Reading the interface of a minibinder for NirD

The target is the nitrite reductase small subunit NirD from Actinomycetes, or possibly one domain of it: MGGTVVEIASADGWTPVCRLDDLIPGRGVAALVDGAQVAVFRGLGDEVYAVGNLDPFSGAYVISRGIVGSRGGVPMVMSPMYKEAFDLRTGLCLDADDEAVALPVYQVRVQTAVAAEVG

The starting design is a minibinder of 78 residues: HDPFVEALDVIKGGVYVVFLVFQKEDGKYYLKIAMWDLADQEDMKIHRKDFDTYEDALKLAKELQAKPDVKKDVEKLN

The site on NirD combines a mostly nonpolar patch, including A60, V62, I67, M78, P80 and M81, with the positively charged R27, R65, R71 and K83. The binder meets it with side chains from four strands and nearby loops. Every structure and binding outcome here is predicted by computation, and none is measured. Each round makes a mutation in the working design, the best variant so far, and is judged against it.

Round 1 evaluates L to K at position 20, and this binder is predicted to bind far more weakly than the working design. On the binder's second strand, L20 rests against the target's V62 and P80. The lysine variant cannot be placed reliably, so its contacts are unknown, but burying a charge against these nonpolar residues is a likely cost. Leucine stays.

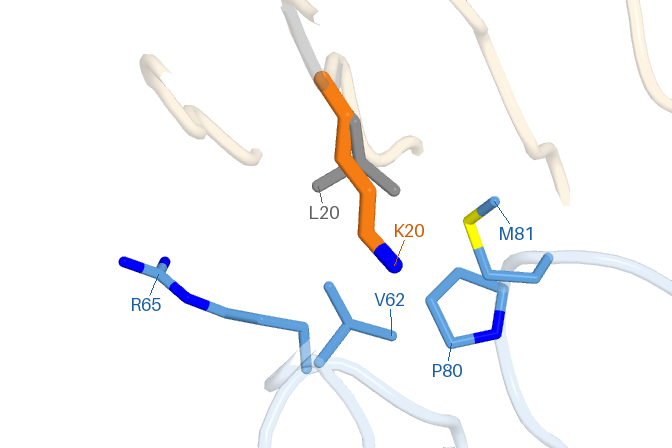
L to K at position 20 is overlaid on the earlier pose, with the old side chain gray, the new one orange, and target V62, R65, P80 and M81 blue. Only one of the repeated predictions is pictured each time, with dashes for its possible hydrogen bonds; the text counts only contacts that most of the models share.

With E to D at position 42 in round 2, affinity is expected to decrease. The binder's E42 sits in a loop and forms a salt bridge with the target's R71, as does D42. Aspartate is one carbon shorter and may reach less comfortably, but the contacts alone do not explain the loss. Glutamate is kept.

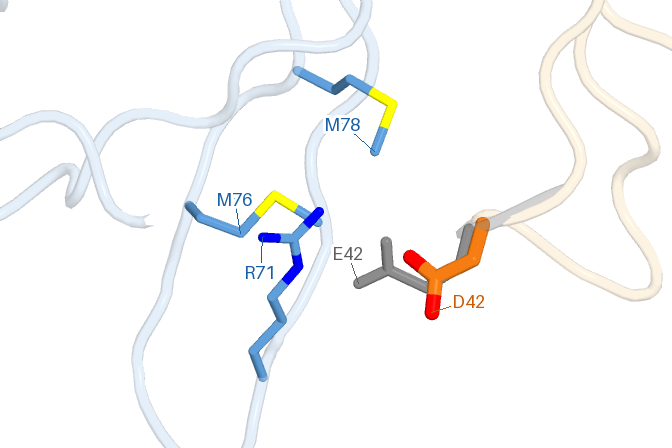
E to D at position 42 is shown with target R71, M76 and M78.

When the binder undergoes F to W at position 22 in round 3, its complex is predicted to form far less readily. F22, on the binder's second strand, lies against the target's A60 and M81. Tryptophan yields no dependable model of the complex, perhaps because its double ring needs more room than this spot offers. The mutation is dropped.

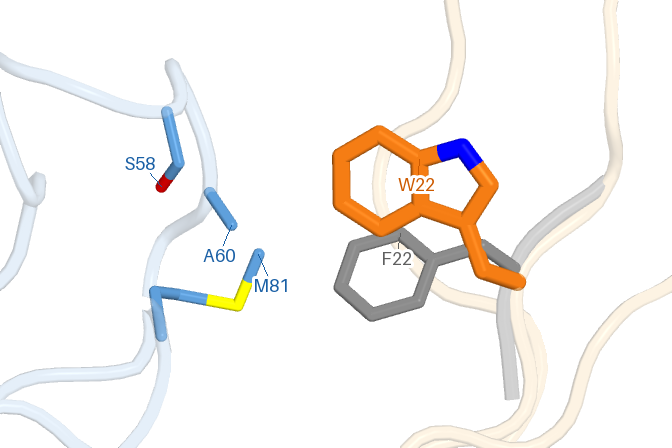
F to W at position 22 is overlaid on the earlier pose beside target S58, A60 and M81.

Round 4 introduces F to R at position 4, and the computed verdict for binding is severe impairment. From a loop near the binder's N terminus, F4 contacts the target's V62. With arginine, the binder's placement becomes uncertain. A charged group is a poor partner for valine, and the target's nearby R65 may repel it. The working design is unchanged.

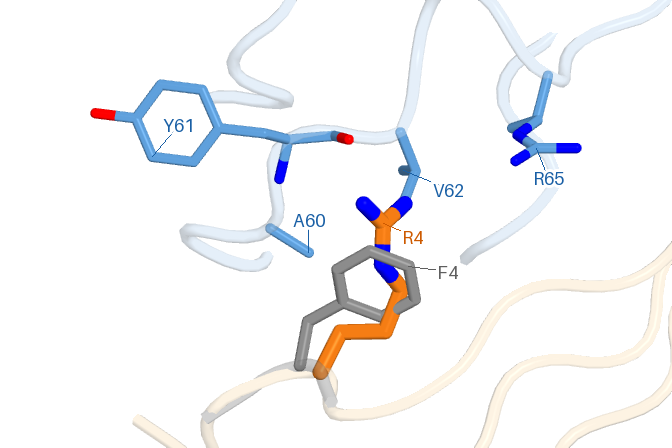
F to R at position 4 is overlaid on the earlier pose beside target A60, Y61, V62 and R65.

Round 5 tests A to I at position 34, giving much weaker predicted binding. On the binder's third strand, A34 sets its methyl group against the target's P80. No trustworthy arrangement emerges for isoleucine. Both residues are nonpolar, so the probable trouble is bulk, with a branched side chain holding the surfaces apart. Alanine remains.

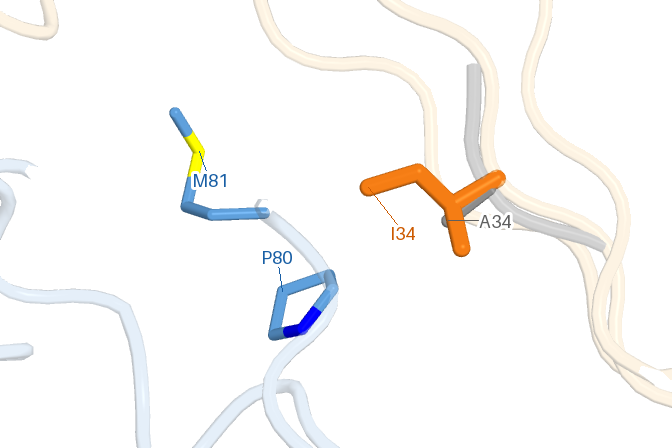
A to I at position 34 is overlaid on the earlier pose beside target P80 and M81.

With F to L at position 4 in round 6, affinity is expected to increase. Where the binder's F4 leans on the target's V62, L4 only grazes that residue and its neighbor Y61, so the contacts offer no clear reason for the gain. Leucine may be easier to accommodate than the ring while avoiding the charge of arginine. L4 enters the working design.

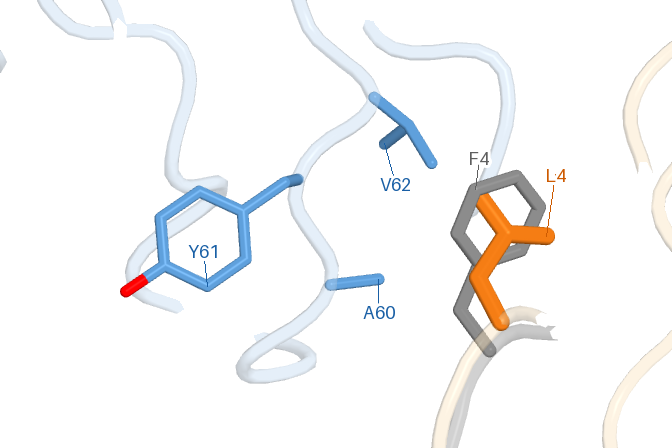
F to L at position 4 is shown with target A60, Y61 and V62.

After Y to M at position 16 in round 7, the complex is predicted to form much less readily. Y16, on the binder's second strand, hydrogen bonds to the backbone of the target's R65 and lies against its I67. The methionine variant has no reliable placement. Its flexible side chain offers neither a hydroxyl nor a flat ring, and either absence could matter. Tyrosine stays.

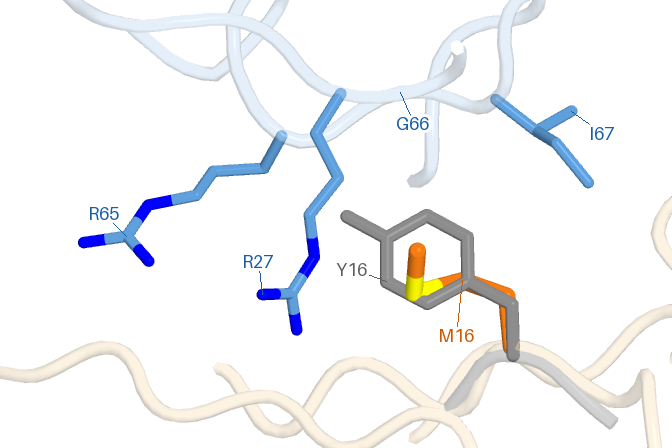
Y to M at position 16 is overlaid on the earlier pose beside target R27, R65, G66 and I67.

Round 8 introduces Q to I at position 41, and the computed verdict for binding is improvement. The binder's loop residue Q41 touches the target's I67 and hydrogen bonds to the backbone of its V68. I41 gives up that bond, keeps the I67 contact and adds the target's M78. Covering more nonpolar surface appears to outweigh a hydrogen bond that water could also supply. I41 is carried forward with L4.

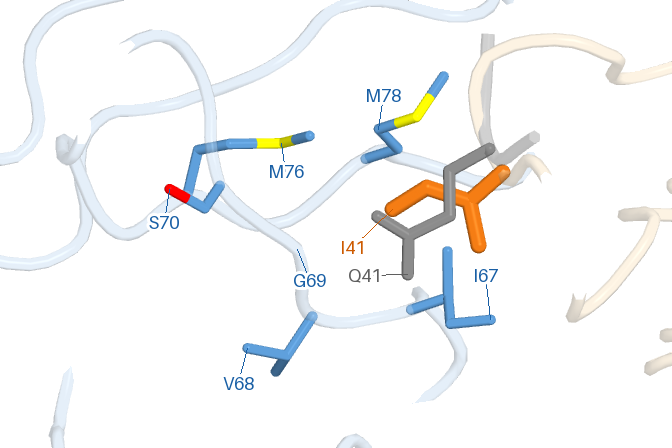
Q to I at position 41 is shown with target I67, V68, G69, S70, M76 and M78.

Round 9 evaluates Y to W at position 16, and this binder is predicted to bind far more weakly. In the working design, Y16 contacts the target's R27, R65 and I67 and retains its backbone hydrogen bond. Tryptophan leaves the bound arrangement unresolved and is set aside. Taken with methionine, this suggests that the position depends on tyrosine's particular shape or hydroxyl, which an aromatic ring alone does not guarantee.

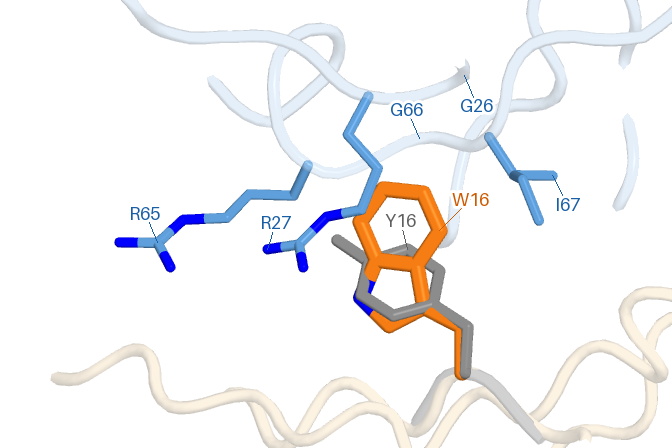
Y to W at position 16 is overlaid on the earlier pose beside target G26, R27, R65, G66 and I67.

With W to F at position 36 in round 10, affinity is expected to stay about level. On the binder's third strand, W36 covers the target's G66, I67, M78, S79 and P80, of which F36 retains I67, M78 and P80. Elsewhere, binder E42 gains contact with target M76 and M78, while binder I46 loses target Y82. The smaller ring seems to preserve the packing that matters, but without a gain W36 stays.

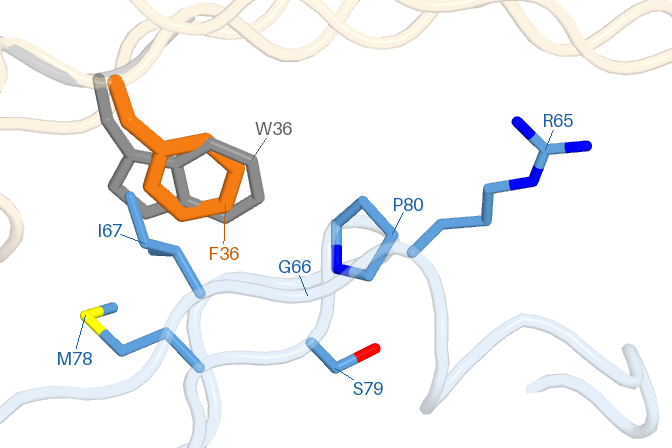
W to F at position 36 is shown with target R65, G66, I67, M78, S79 and P80.

When the binder undergoes F to R at position 22 in round 11, its complex is predicted to form far less readily. Phenylalanine gives the target's A60 and M81 a nonpolar partner, whereas arginine produces no credible bound model and is discarded. Alongside tryptophan, this points to a spot that tolerates neither charge nor much extra size.

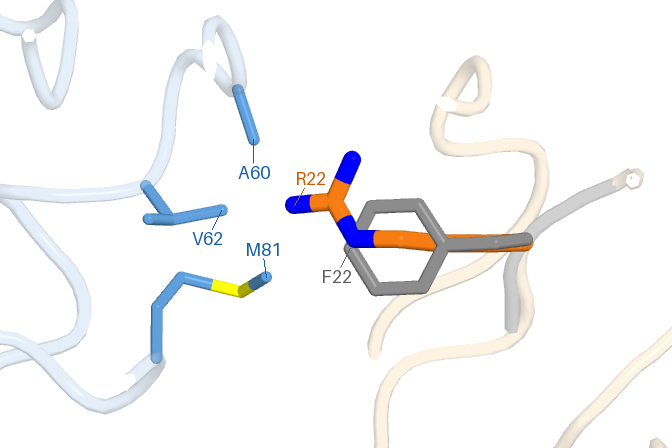
F to R at position 22 is overlaid on the earlier pose beside target A60, V62 and M81.

Round 12 introduces I to Y at position 11, and the computed verdict for binding is essentially no change. From the binder's first strand, either side chain rests on the target's R27. With Y11 present, however, the binder's Y16 loses its own contact with that arginine, so one ring may simply take over from another. I11 is retained.

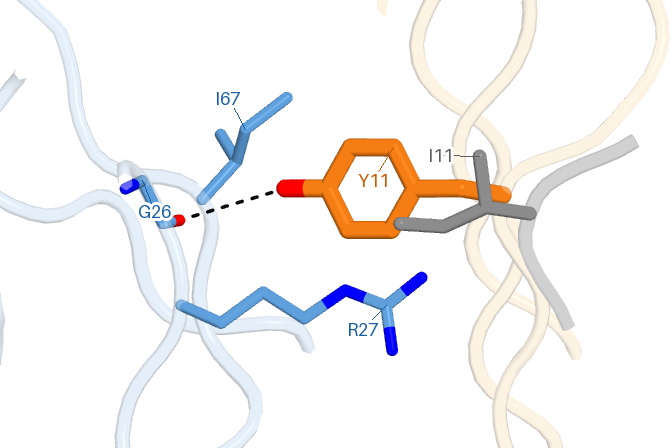
I to Y at position 11 is shown with target G26, R27 and I67.

Round 13 tests K to H at position 32, and this binder is predicted to bind more strongly. K32, on the binder's third strand, lies against the target's M81 and hydrogen bonds to its backbone. H32 still touches M81 but bonds to the backbone of the target's P80 instead. A compact, mostly neutral ring plausibly suits these nonpolar surroundings better than a flexible, charged lysine. H32 joins L4 and I41 in the working design.

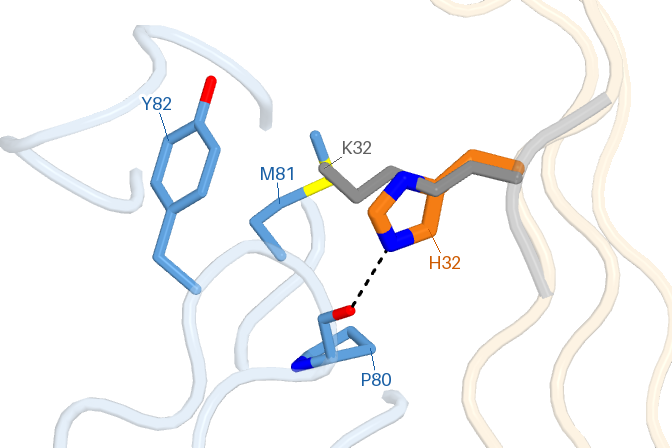
K to H at position 32 is shown with target P80, M81 and Y82.

With W to V at position 36 in round 14, affinity is expected to fall. The binder's W36 now spans the target's I67, M78, S79 and P80, while V36 reaches only I67. Binder I41 also loses target M78, and binder E42 loses a backbone hydrogen bond to target K83. The binder's M44 picks up both interactions and its I46 meets target K83, apparently without making up the difference. Unlike phenylalanine, valine seems too small to cover this patch, and W36 is kept.

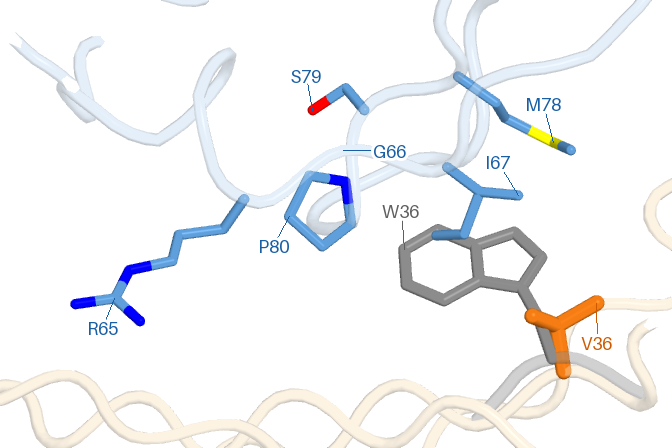
W to V at position 36 is shown with target R65, G66, I67, M78, S79 and P80.

After A to L at position 7 in round 15, the complex is predicted to form much less readily. A7, on the binder's first strand, only brushes the target's R65, and the leucine variant cannot be positioned with any certainty. A light contact need not mean spare room, and leucine may crowd the target or the binder's own fold. Alanine stays.

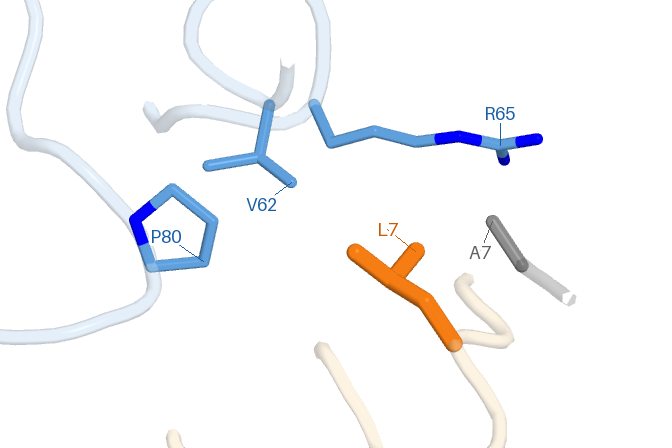
A to L at position 7 is shown with target V62, R65 and P80.

Round 16 introduces F to M at position 22, and the computed verdict for binding is little or no change. The binder's F22 touches the target's A60 and M81, whereas M22 keeps only M81, and binder A7 settles against target R65. Methionine is nonpolar and moderate in size, which may be why it is tolerated where tryptophan and arginine are not. F22 remains.

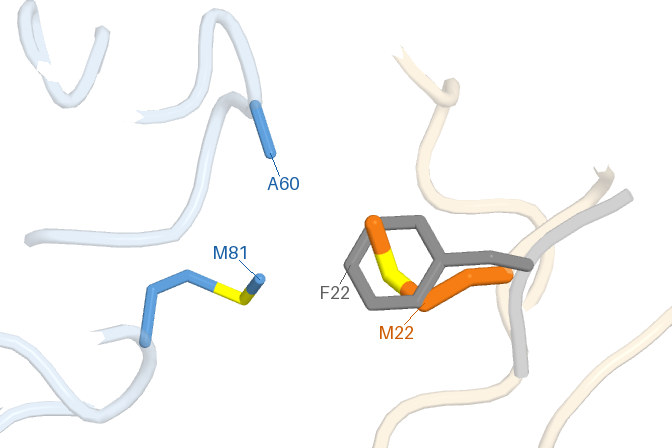
F to M at position 22 is shown with target A60 and M81.

The best design overall comes from round 13 and carries F to L at position 4, Q to I at position 41 and K to H at position 32. Its predicted binding is far better than that of the starting design, and its interface is modelled with confidence.

Its sequence is: HDPLVEALDVIKGGVYVVFLVFQKEDGKYYLHIAMWDLADIEDMKIHRKDFDTYEDALKLAKELQAKPDVKKDVEKLN

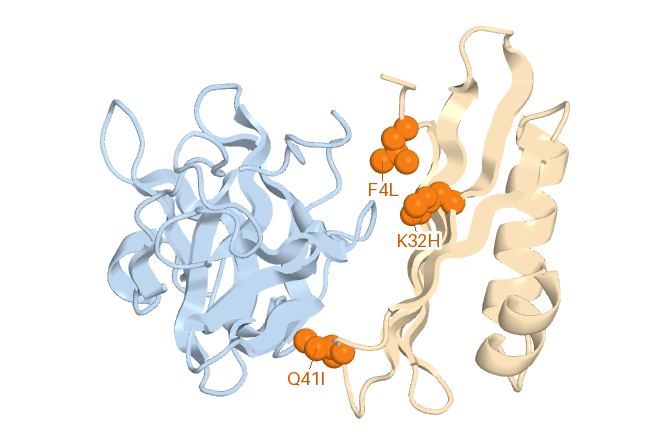
The whole final complex is shown with the target pale blue, the binder pale orange and the side chains that differ from the start as orange spheres.

For this target, the predictions favor nonpolar side chains matched in size to the surface around its P80, M81, M78, I67 and V62. On the binder, that means leucine at position 20, phenylalanine or methionine at 22, a small alanine at 34, an aromatic ring at 36 and isoleucine at 41. Leucine is preferred at the lightly engaged position 4, and position 11 accepts isoleucine or tyrosine.

The predictions also favor side chains that combine packing with a hydrogen bond to the target's backbone, namely tyrosine at binder position 16 and histidine at 32. Acidic residues meet the target's arginines, with glutamate preferred over aspartate at binder position 42, opposite target R71. The binder's D9 pairs with target R27 and R65, though no round tests its contribution. The changes to avoid in the binder, as far as these predictions go, are positive charge at 4, 20 or 22, added bulk at 7, 22 or 34, methionine or tryptophan at 16, and a side chain as small as valine at 36.